Q: What is the starting design, and how does it sit on its target?

A: It is a 64-residue minibinder aimed at p-hydroxybenzoate hydroxylase, a flavin-dependent enzyme. Everything here, structures and binding outcomes alike, is a computer prediction that no experiment has checked.

Target sequence: MKHGRTERFWQELKSRLPEELASRLVTGHSLEKSIAPLRSFVVEPMQYGRLFLVGDAAHIVPPTGAKGLNLAASDVNYLWRILREYYHRGRSDLLATYSQLALDRVWKGERFSWFMTRLLHDFPDQNAFDAKMQAADRRYYLGSRAGLTTIAENYVGLPMERVA

Starting design: GKYTAYGFAILLEESDDDDTELIYVAIFSKNIDDPDEKRTTIRTWLYDKKTDEFELLSEKIYEN

Folding the sequences together gives this model.
């Protein structure tokens, strides 16, 4: 019963496109994680034939350590470069690379966002064992040069891959 | 009201003319003051490959 948001998105999109085109859309599957009030999801793939999804249409990350605005901007950046090659140089072969390029970055952002959330968020229903584990993680990552370097590296953003 | 875009869907479609292509852009937006008030704007563009020009054919706005 956990398919409501992804299926609702596809139903809404289909209902607002020209009828002939809506019948040809292939729909995808999503992966979701939620700990109230925190929520994230990722649609894979972010492309279905010639349909491309960008930003919160394809992925949501929790705000802690989030690169949500950066992820939407990187999606647009990848797509813009691919469309430029398609329209100006006939590189239709590059259209299929969008989803993998964007998702590689999206999953890095999702991983880091949830890592920071587990490190810093106060979970009111947390049992004593999990609280001790969280405290130990905080001491390690905030009390060591390697830990702080790991956090700082991800906070300033990872390099974008080139579009061939 | 005041709406902010949170996502996009872009669909490329062949037209009946080999020199042009259709581009559908769905823009998902929400009211800044009431995030449950959402809007979908669908713009249909015609791209002319010979002139490198875009023509807006239609814009339809849907509110939920």
């Amino acid at each position: 019963m956990k398919h409501g948001r992804t299926e609702r998105f596809w139903q809404e999109l289909k209902s607002r496109l020209p009828e002939e085109l809506a019948s040809r859309l292939v729909t995808g599957h999503s992966l979701e994680k939620s700990i109230a009030p925190l929520r994230s999801f990722v649609v894979e793939p972010m492309q279905y034939g010639r349909l491309f999804l960008v930003g919160d249409a394809a992925h949501i990350v929790p705000p802690t350590g989030a690169k949500g605005l950066n992820l939407a901007a990187s999606d647009v950046n990848y797509l813009w470069r691919i469309l430029r090659e398609y329209y100006h140089r006939g590189r239709s072969d590059l259209l299929a690379t969008y989803s993998q390029l964007a998702l590689d970055r999206v999953w890095k952002g999702e991983r880091f966002s949830w890592f920071m959330t587990r490190l810093l968020h106060d979970f009111p229903d947390q049992n004593a064992f999990d609280a001790k584990m969280q405290a130990a993680d905080r001491r390690y990552y905030l009390g060591s040069r390697a830990g702080l370097t790991t956090i700082a590296e991800n906070y300033v953003g990872l390099p974008m891959e080139r579009v061939a | 009201g005041k709406y902010t875009a949170y996502g996009f869907a872009i669909l490329l479609e062949e037209s009946d003319d080999d020199d042009t292509e259709l581009i559908y852009v769905a823009i998902f937006s929400k009211n800044i003051d009431d995030p449950d008030e959402k809007r979908t704007t669908i713009r249909t563009w015609l791209y002319d490959k010979k002139t490198d020009e875009f023509e807006l054919l239609s814009e339809k706005i849907y509110e939920n």

In the model, the binder's strand 1 lies along a strand of the target. The backbones of Y6, F8, I10 and L12 hydrogen-bond with those of target D56, V54, F52 and R50. L12 also packs on R50, F52 and Y86. From strand 2, E21 forms a salt bridge with R50 and a hydrogen bond to Y86, while I23 packs on Y87 and F28 on L13 and A57. On strand 3, T40 packs on R16 and Y47 on Y87. This is the first working design; a mutant replaces it only by ranking higher.

Q: What happens when A26Q on strand 2 is combined with I42V on strand 3?

A: This mutant ranks far lower in silico, so the working design stays as it is. Before the changes, A26 only grazes target L13, and I42 lies lightly against R16 and L17. Afterwards the model finds no placement it can trust, so the new contacts are unknown. One possible reason is that glutamine brings a polar group up to a greasy leucine.

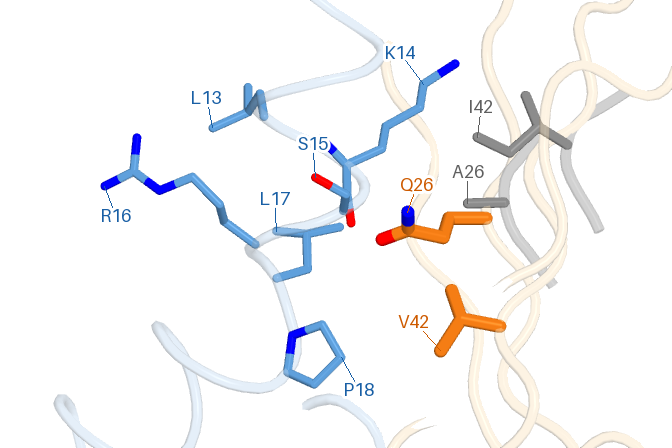
Close-up of A26Q and I42V near target residues L13, R16 and L17, with the old side chains gray, the new ones orange and the target blue. Here and below, any dashes link polar atoms that lie close in one sampled model; the description keeps to bonds found in a majority of the models.

Q: What do Y6L and L12N, both on strand 1, do together?

A: They are predicted to destabilize the complex severely, and neither is kept. Y6 packs on target D56 and L12 on R50, F52 and Y86, each with backbone hydrogen bonds as well. The mutant has no dependable pose to compare. Asparagine is polar where leucine is greasy, which probably suits F52 and Y86 poorly, though Y6L may share the blame.

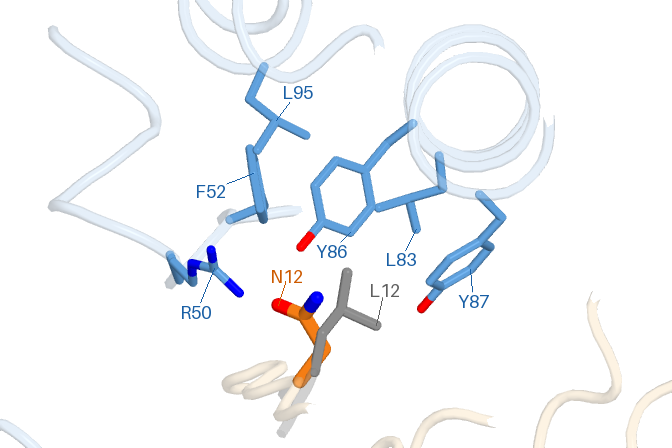
Close-up of L12N beside target residues R50, F52, L83 and Y86.

Q: How does strand 2 take three changes at once, E21T, I23L and F28M?

A: The triple mutant underperforms the working design by a wide margin in silico, and the working design is unchanged. E21 starts with its salt bridge to target R50 and hydrogen bond to Y86, I23 with Y87, and F28 with L13 and A57. The binding pose then becomes unreliable. Threonine has no charge to offer R50, a likely cost, but the three effects cannot be separated.

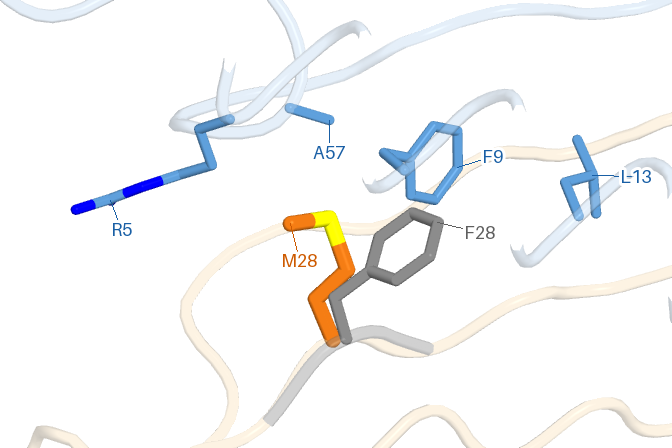
Close-up of F28M with target residues R5, F9, L13 and A57.

Q: Can larger aromatic residues serve at two positions, through I10Y and I42F?

A: The mutant ranks far lower by prediction, and both changes are dropped. I10 pairs with the backbone of target F52, and I42 just brushes R16 and L17. No convincing pose survives. Tyrosine is much bulkier than isoleucine and may not fit at position 10, but I42F could matter too.

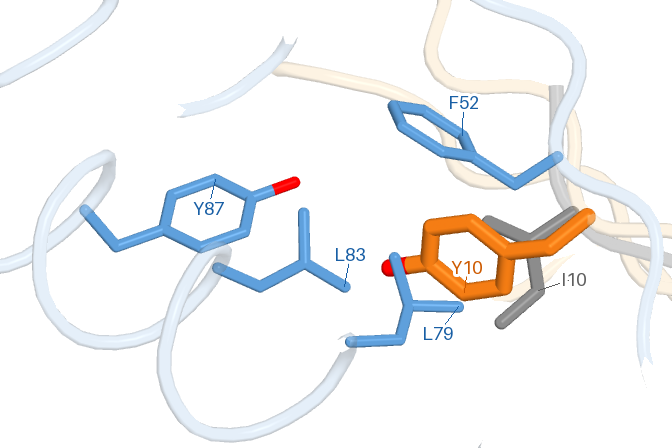
Close-up of I10Y and target residues F52, L79, L83 and Y87.

Q: What follows from L11V on strand 1 with E21Y and F28L on strand 2?

A: A large predicted destabilization follows, and the working design stands. L11 packs on target L21, R50 and L51; E21 holds R50 and Y86; F28 rests on L13 and A57. The modelled mutant has no settled position. As with threonine, tyrosine at 21 cannot supply the negative charge that pairs with R50, which may be part of the loss.

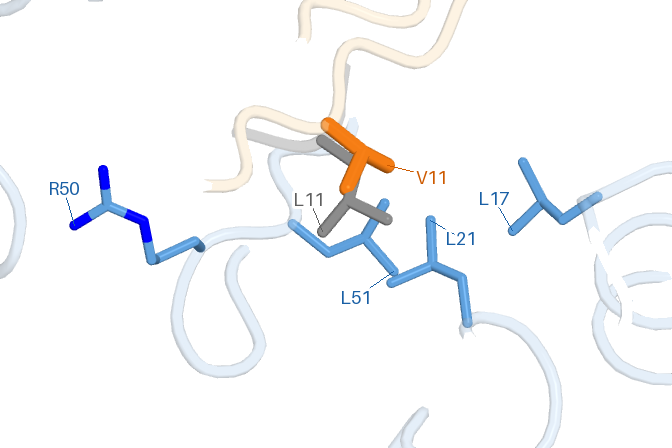
Close-up of L11V, laid onto the earlier design's pose, near target residues L17, L21, R50 and L51.

Q: What if strand 1 takes F8Y and I10V?

A: This mutant outperforms the working design in silico and becomes the new one, carrying both changes. Y8 keeps the backbone hydrogen bond and the packing on target V54. V10 keeps its backbone bond with F52 and now packs on L79. Elsewhere D52 gains a hydrogen bond to H88 and Y62 packs on W10, while E21 loses its salt bridge with R50 and L12 one backbone bond to R50. Valine is smaller than isoleucine and greasy like L79, so it plausibly fits well, but the pair shares the credit.

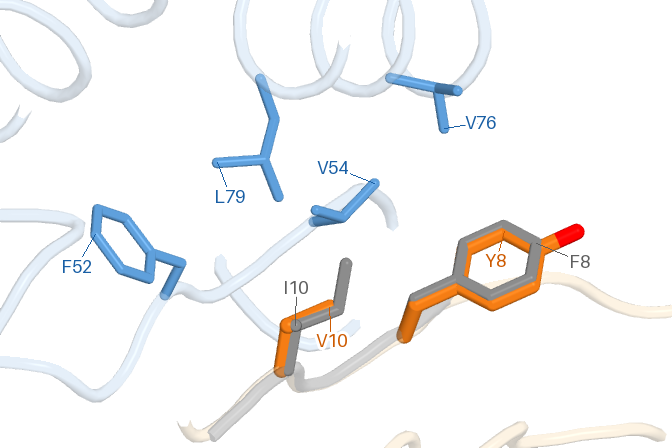
Close-up of F8Y and I10V near target residues F52, V54, V76 and L79, with the earlier binder laid onto the new pose.

Q: How does the working design respond to G7A on strand 1 and L57I on strand 4?

A: It ranks higher in silico with them, and both are carried forward. G7 merely skims target V54, D56 and A57, whereas A7 packs on D56 and A57. Position 57 has no steady target contact before or after. The pose shifts, costing F28 its packing on A57 and Y62 its packing on W10. Alanine's small methyl group probably adds a little contact without crowding, though L57I is not ruled out as a contributor.

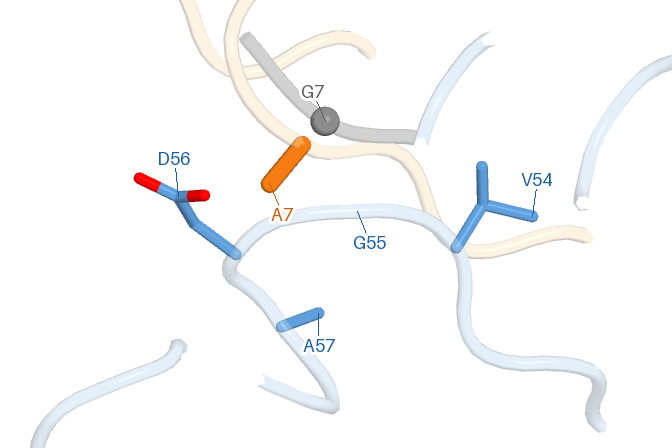
Close-up of G7A with target residues V54, G55, D56 and A57.

Q: What do L12I and Y47L change?

A: The mutant is predicted to destabilize the complex strongly, so neither change stays. I12 keeps the backbone pairing with target R50 and the packing on R50, F52, L83, Y86 and L95, but loses a further backbone bond to R50. L47 still packs on Y87 without the hydrogen bond that Y47's side chain makes to that residue's backbone. Leucine has no hydroxyl to replace it, a likely cost. A new salt bridge from E14 to R50 does not rescue the design.

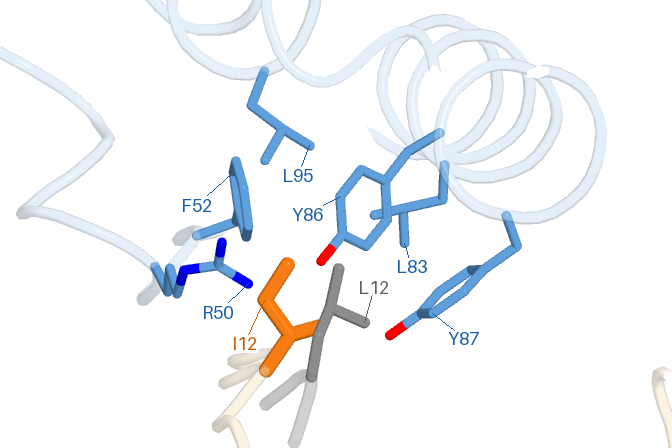
Close-up of L12I beside target residues R50, F52, L83, Y86 and L95.

Q: And L22M on strand 2 with I42L on strand 3?

A: The two designs come out about level in silico, and the working design is retained. L22 hardly meets target Y87, and M22 has no steady contact. Residue 42 trades packing on W10 for packing on P18 as the pose shifts, and F28 picks up L13 and R16. These swaps exchange one greasy contact for another, which may be why little changes overall.

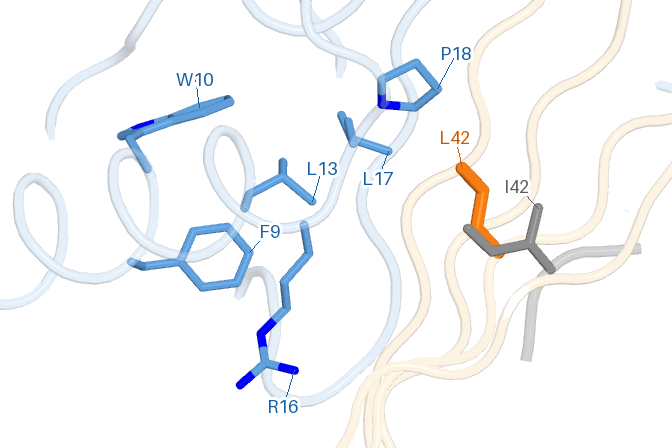
Close-up of I42L among target residues W10, L13, R16 and P18.

Q: Does anything change with S15T in a loop and T44V on strand 3?

A: Hardly: the mutant is predicted to do about as well as the working design, which stays. Neither position has a steady contact with the target before or after. Both changes are also small in size, so a near-neutral result is unsurprising.

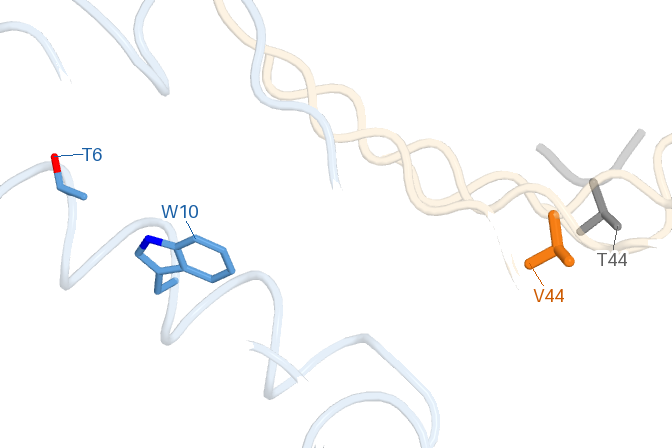
Close-up of T44V and target residues T6 and W10.

Q: What is the effect of E21H and Y24I on strand 2 plus D52Y on strand 4?

A: This mutant ranks far lower in silico, and all three changes are discarded. E21 loses its hydrogen bond to target Y86, and H21 packs on Y87 instead. Y24 gives up its packing on F9, with I24 touching nothing steadily. Y52 still packs on H88 but no longer hydrogen-bonds to it. The pose shifts, and new contacts from E14 to R50 and Y47 to H88 do not compensate. Losing two acidic side chains that hydrogen-bond to the target probably hurts, though Y24I is entangled with them.

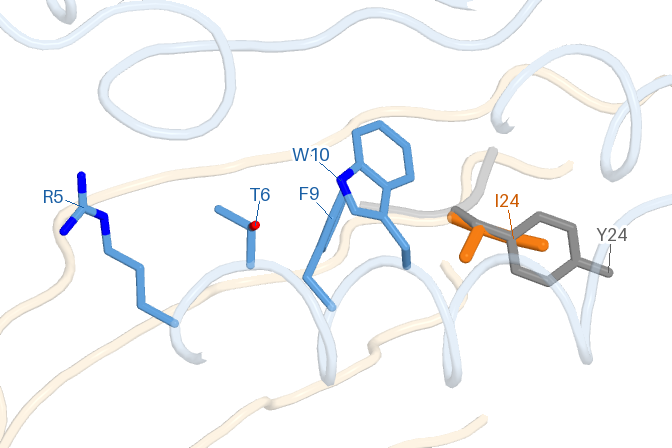
Close-up of Y24I near target residues R5, T6, F9 and W10.

Q: How do L11I and F28L fare as a pair?

A: They underperform the working design badly in silico and are not adopted. L11 packs on target F9, R50 and L51; I11 keeps L51, loses the other two and gains L21. F28 has no steady contact, while L28 packs on F9. T40 and I42 also gain packing, on R16 and L17. With contacts both lost and won, the picture does not explain so large a drop.

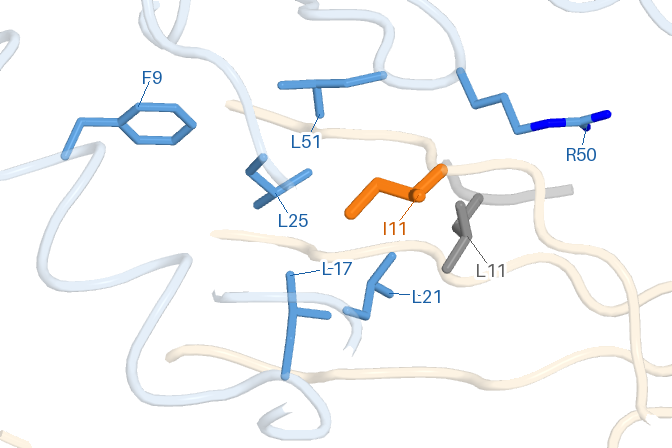
Close-up of L11I with target residues F9, L21, R50 and L51.

Q: What do E13M, I23L and K60E, spread over strands 1, 2 and 4, do together?

A: The trio is predicted to stabilize the complex, and all three join the working design. M13 packs on target E12, where E13 only skirts R50. L23 touches Y87 more lightly than I23 does. K60 reaches nothing steadily, but E60 hydrogen-bonds to T6 and packs on it. Y24 and K38 gain side-chain hydrogen bonds to the backbones of R5 and G28, and L11 trades R50 for E12. Swapping E13 for an uncharged residue near acidic E12 may help, but no single change can claim the gain.

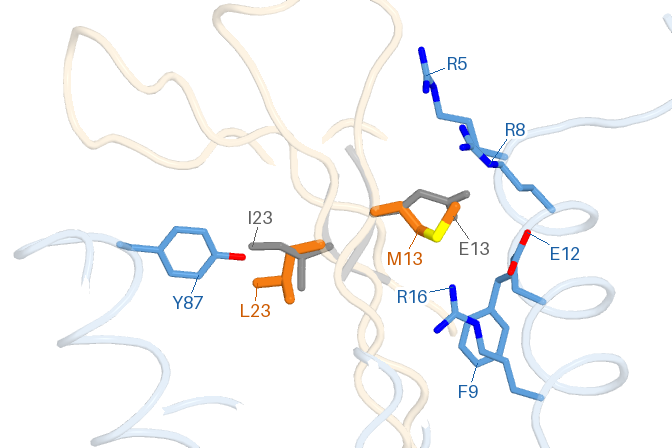
Close-up of E13M and I23L near target residues R8, E12 and Y87.

Q: What becomes of L23H, K38R and Y47W?

A: The mutant ranks far lower by prediction, and the working design holds. L23 lies lightly by target Y87, K38 hydrogen-bonds to the backbone of G28, and Y47 packs on Y87 and hydrogen-bonds to its backbone. None of these can be traced afterwards, because the pose is no longer credible. Tryptophan is bulkier than tyrosine and lacks its hydroxyl, a possible problem at 47.

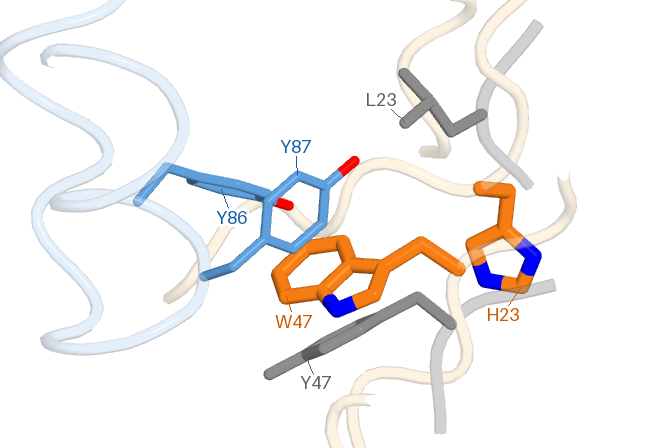
Close-up of Y47W and L23H, laid onto the earlier design's pose, with target residues Y86 and Y87.

Q: Can strand 1 accept A7I along with L12V?

A: Not to advantage: the mutant is plainly predicted to destabilize the complex, and the working design is kept. I7 packs on target V54 instead of D56 and A57. V12 keeps its backbone bond and its packing on R50 and Y86 but loses F52, L83 and L95. Y6 loses its backbone bond with D56, and Y8 moves from V54 and V76 to A57. Isoleucine may simply be too bulky where alanine fits, though L12V contributes lost contacts of its own.

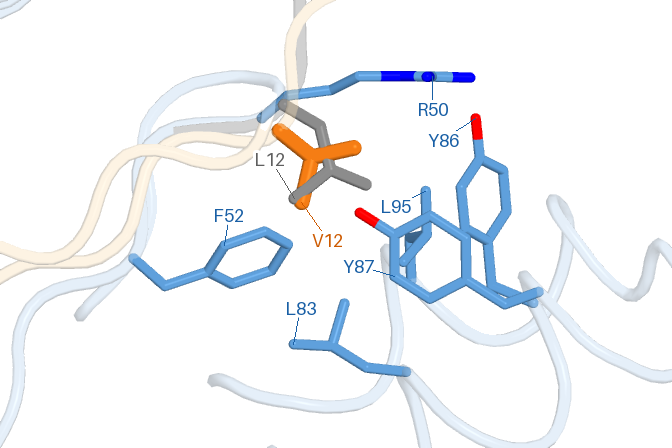
Close-up of L12V and target residues R50, F52, L83, Y86 and L95.

Q: What do L12F, Y47I and F54N do in combination?

A: They rank far lower in silico, and none is retained. L12 packs on target R50, F52, L83, Y86 and L95, while Y47 and F54 both pack on Y87. The mutant yields no pose worth reading for contacts. Asparagine gives up the aromatic ring that F54 sets against Y87, which may contribute.

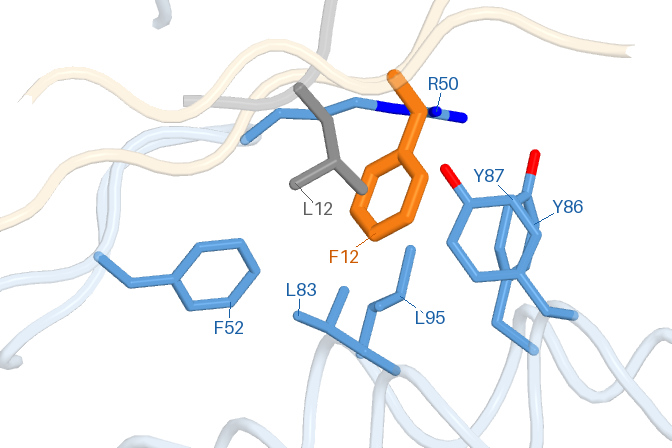
Close-up of L12F beside target residues R50, F52, L83, Y86 and L95.

Q: Which design finishes best?

A: The one carrying G7A, F8Y, I10V, E13M, I23L, L57I and K60E, which is predicted to outperform the starting design by a large margin.

Final design: GKYTAYAYAVLLMESDDDDTELLYVAIFSKNIDDPDEKRTTIRTWLYDKKTDEFELISEEIYEN

Its modelled interface is confident. Strand 1 keeps its four backbone pairings, Y24, K38, Y47, D52 and E60 add side-chain hydrogen bonds, and D36 forms a salt bridge with target K33.

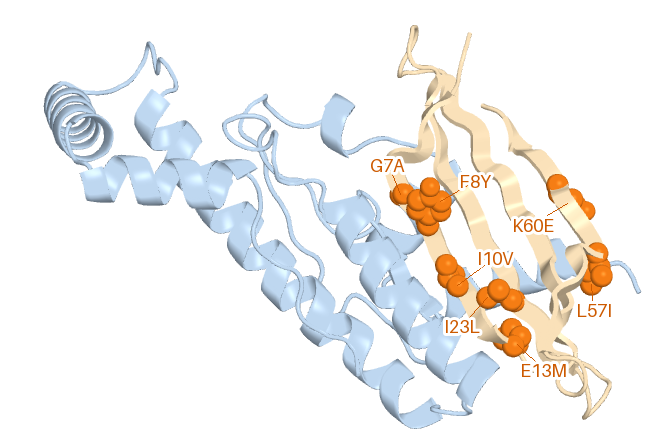
The whole final complex, with the target pale blue, the binder pale orange and the side chains that differ from the start shown as orange spheres.

Q: What, then, does this target want from a binder?

A: The predictions favor a strand that pairs with the target's backbone from R50 to D56, carrying side chains sized to their places. At 7 that means small: alanine appears in a gain, isoleucine in a loss. At 10, valine does well and tyrosine poorly. Position 12 favors leucine, since asparagine, isoleucine, valine and phenylalanine all appear in losing mutants. Leucine at 11 also looks worth keeping.

Around the strand, the predictions favor polar groups with a partner: glutamate at 21 for Y86, tyrosine at 47 for the backbone of Y87, aspartate at 52 for H88 and glutamate at 60 for T6. Threonine, tyrosine and histidine at 21 all coincide with large losses, as do leucine, tryptophan and isoleucine at 47. Aromatic residues at 24 and 54 seem useful against F9 and Y87. Positions 15 and 44, away from the target, tolerate small changes.

What to avoid is bulk at 7 or 10, polar residues in greasy contacts, and the loss of a hydrogen-bonding side chain. Every mutant combines changes, so these remain leanings about positions, not isolated effects.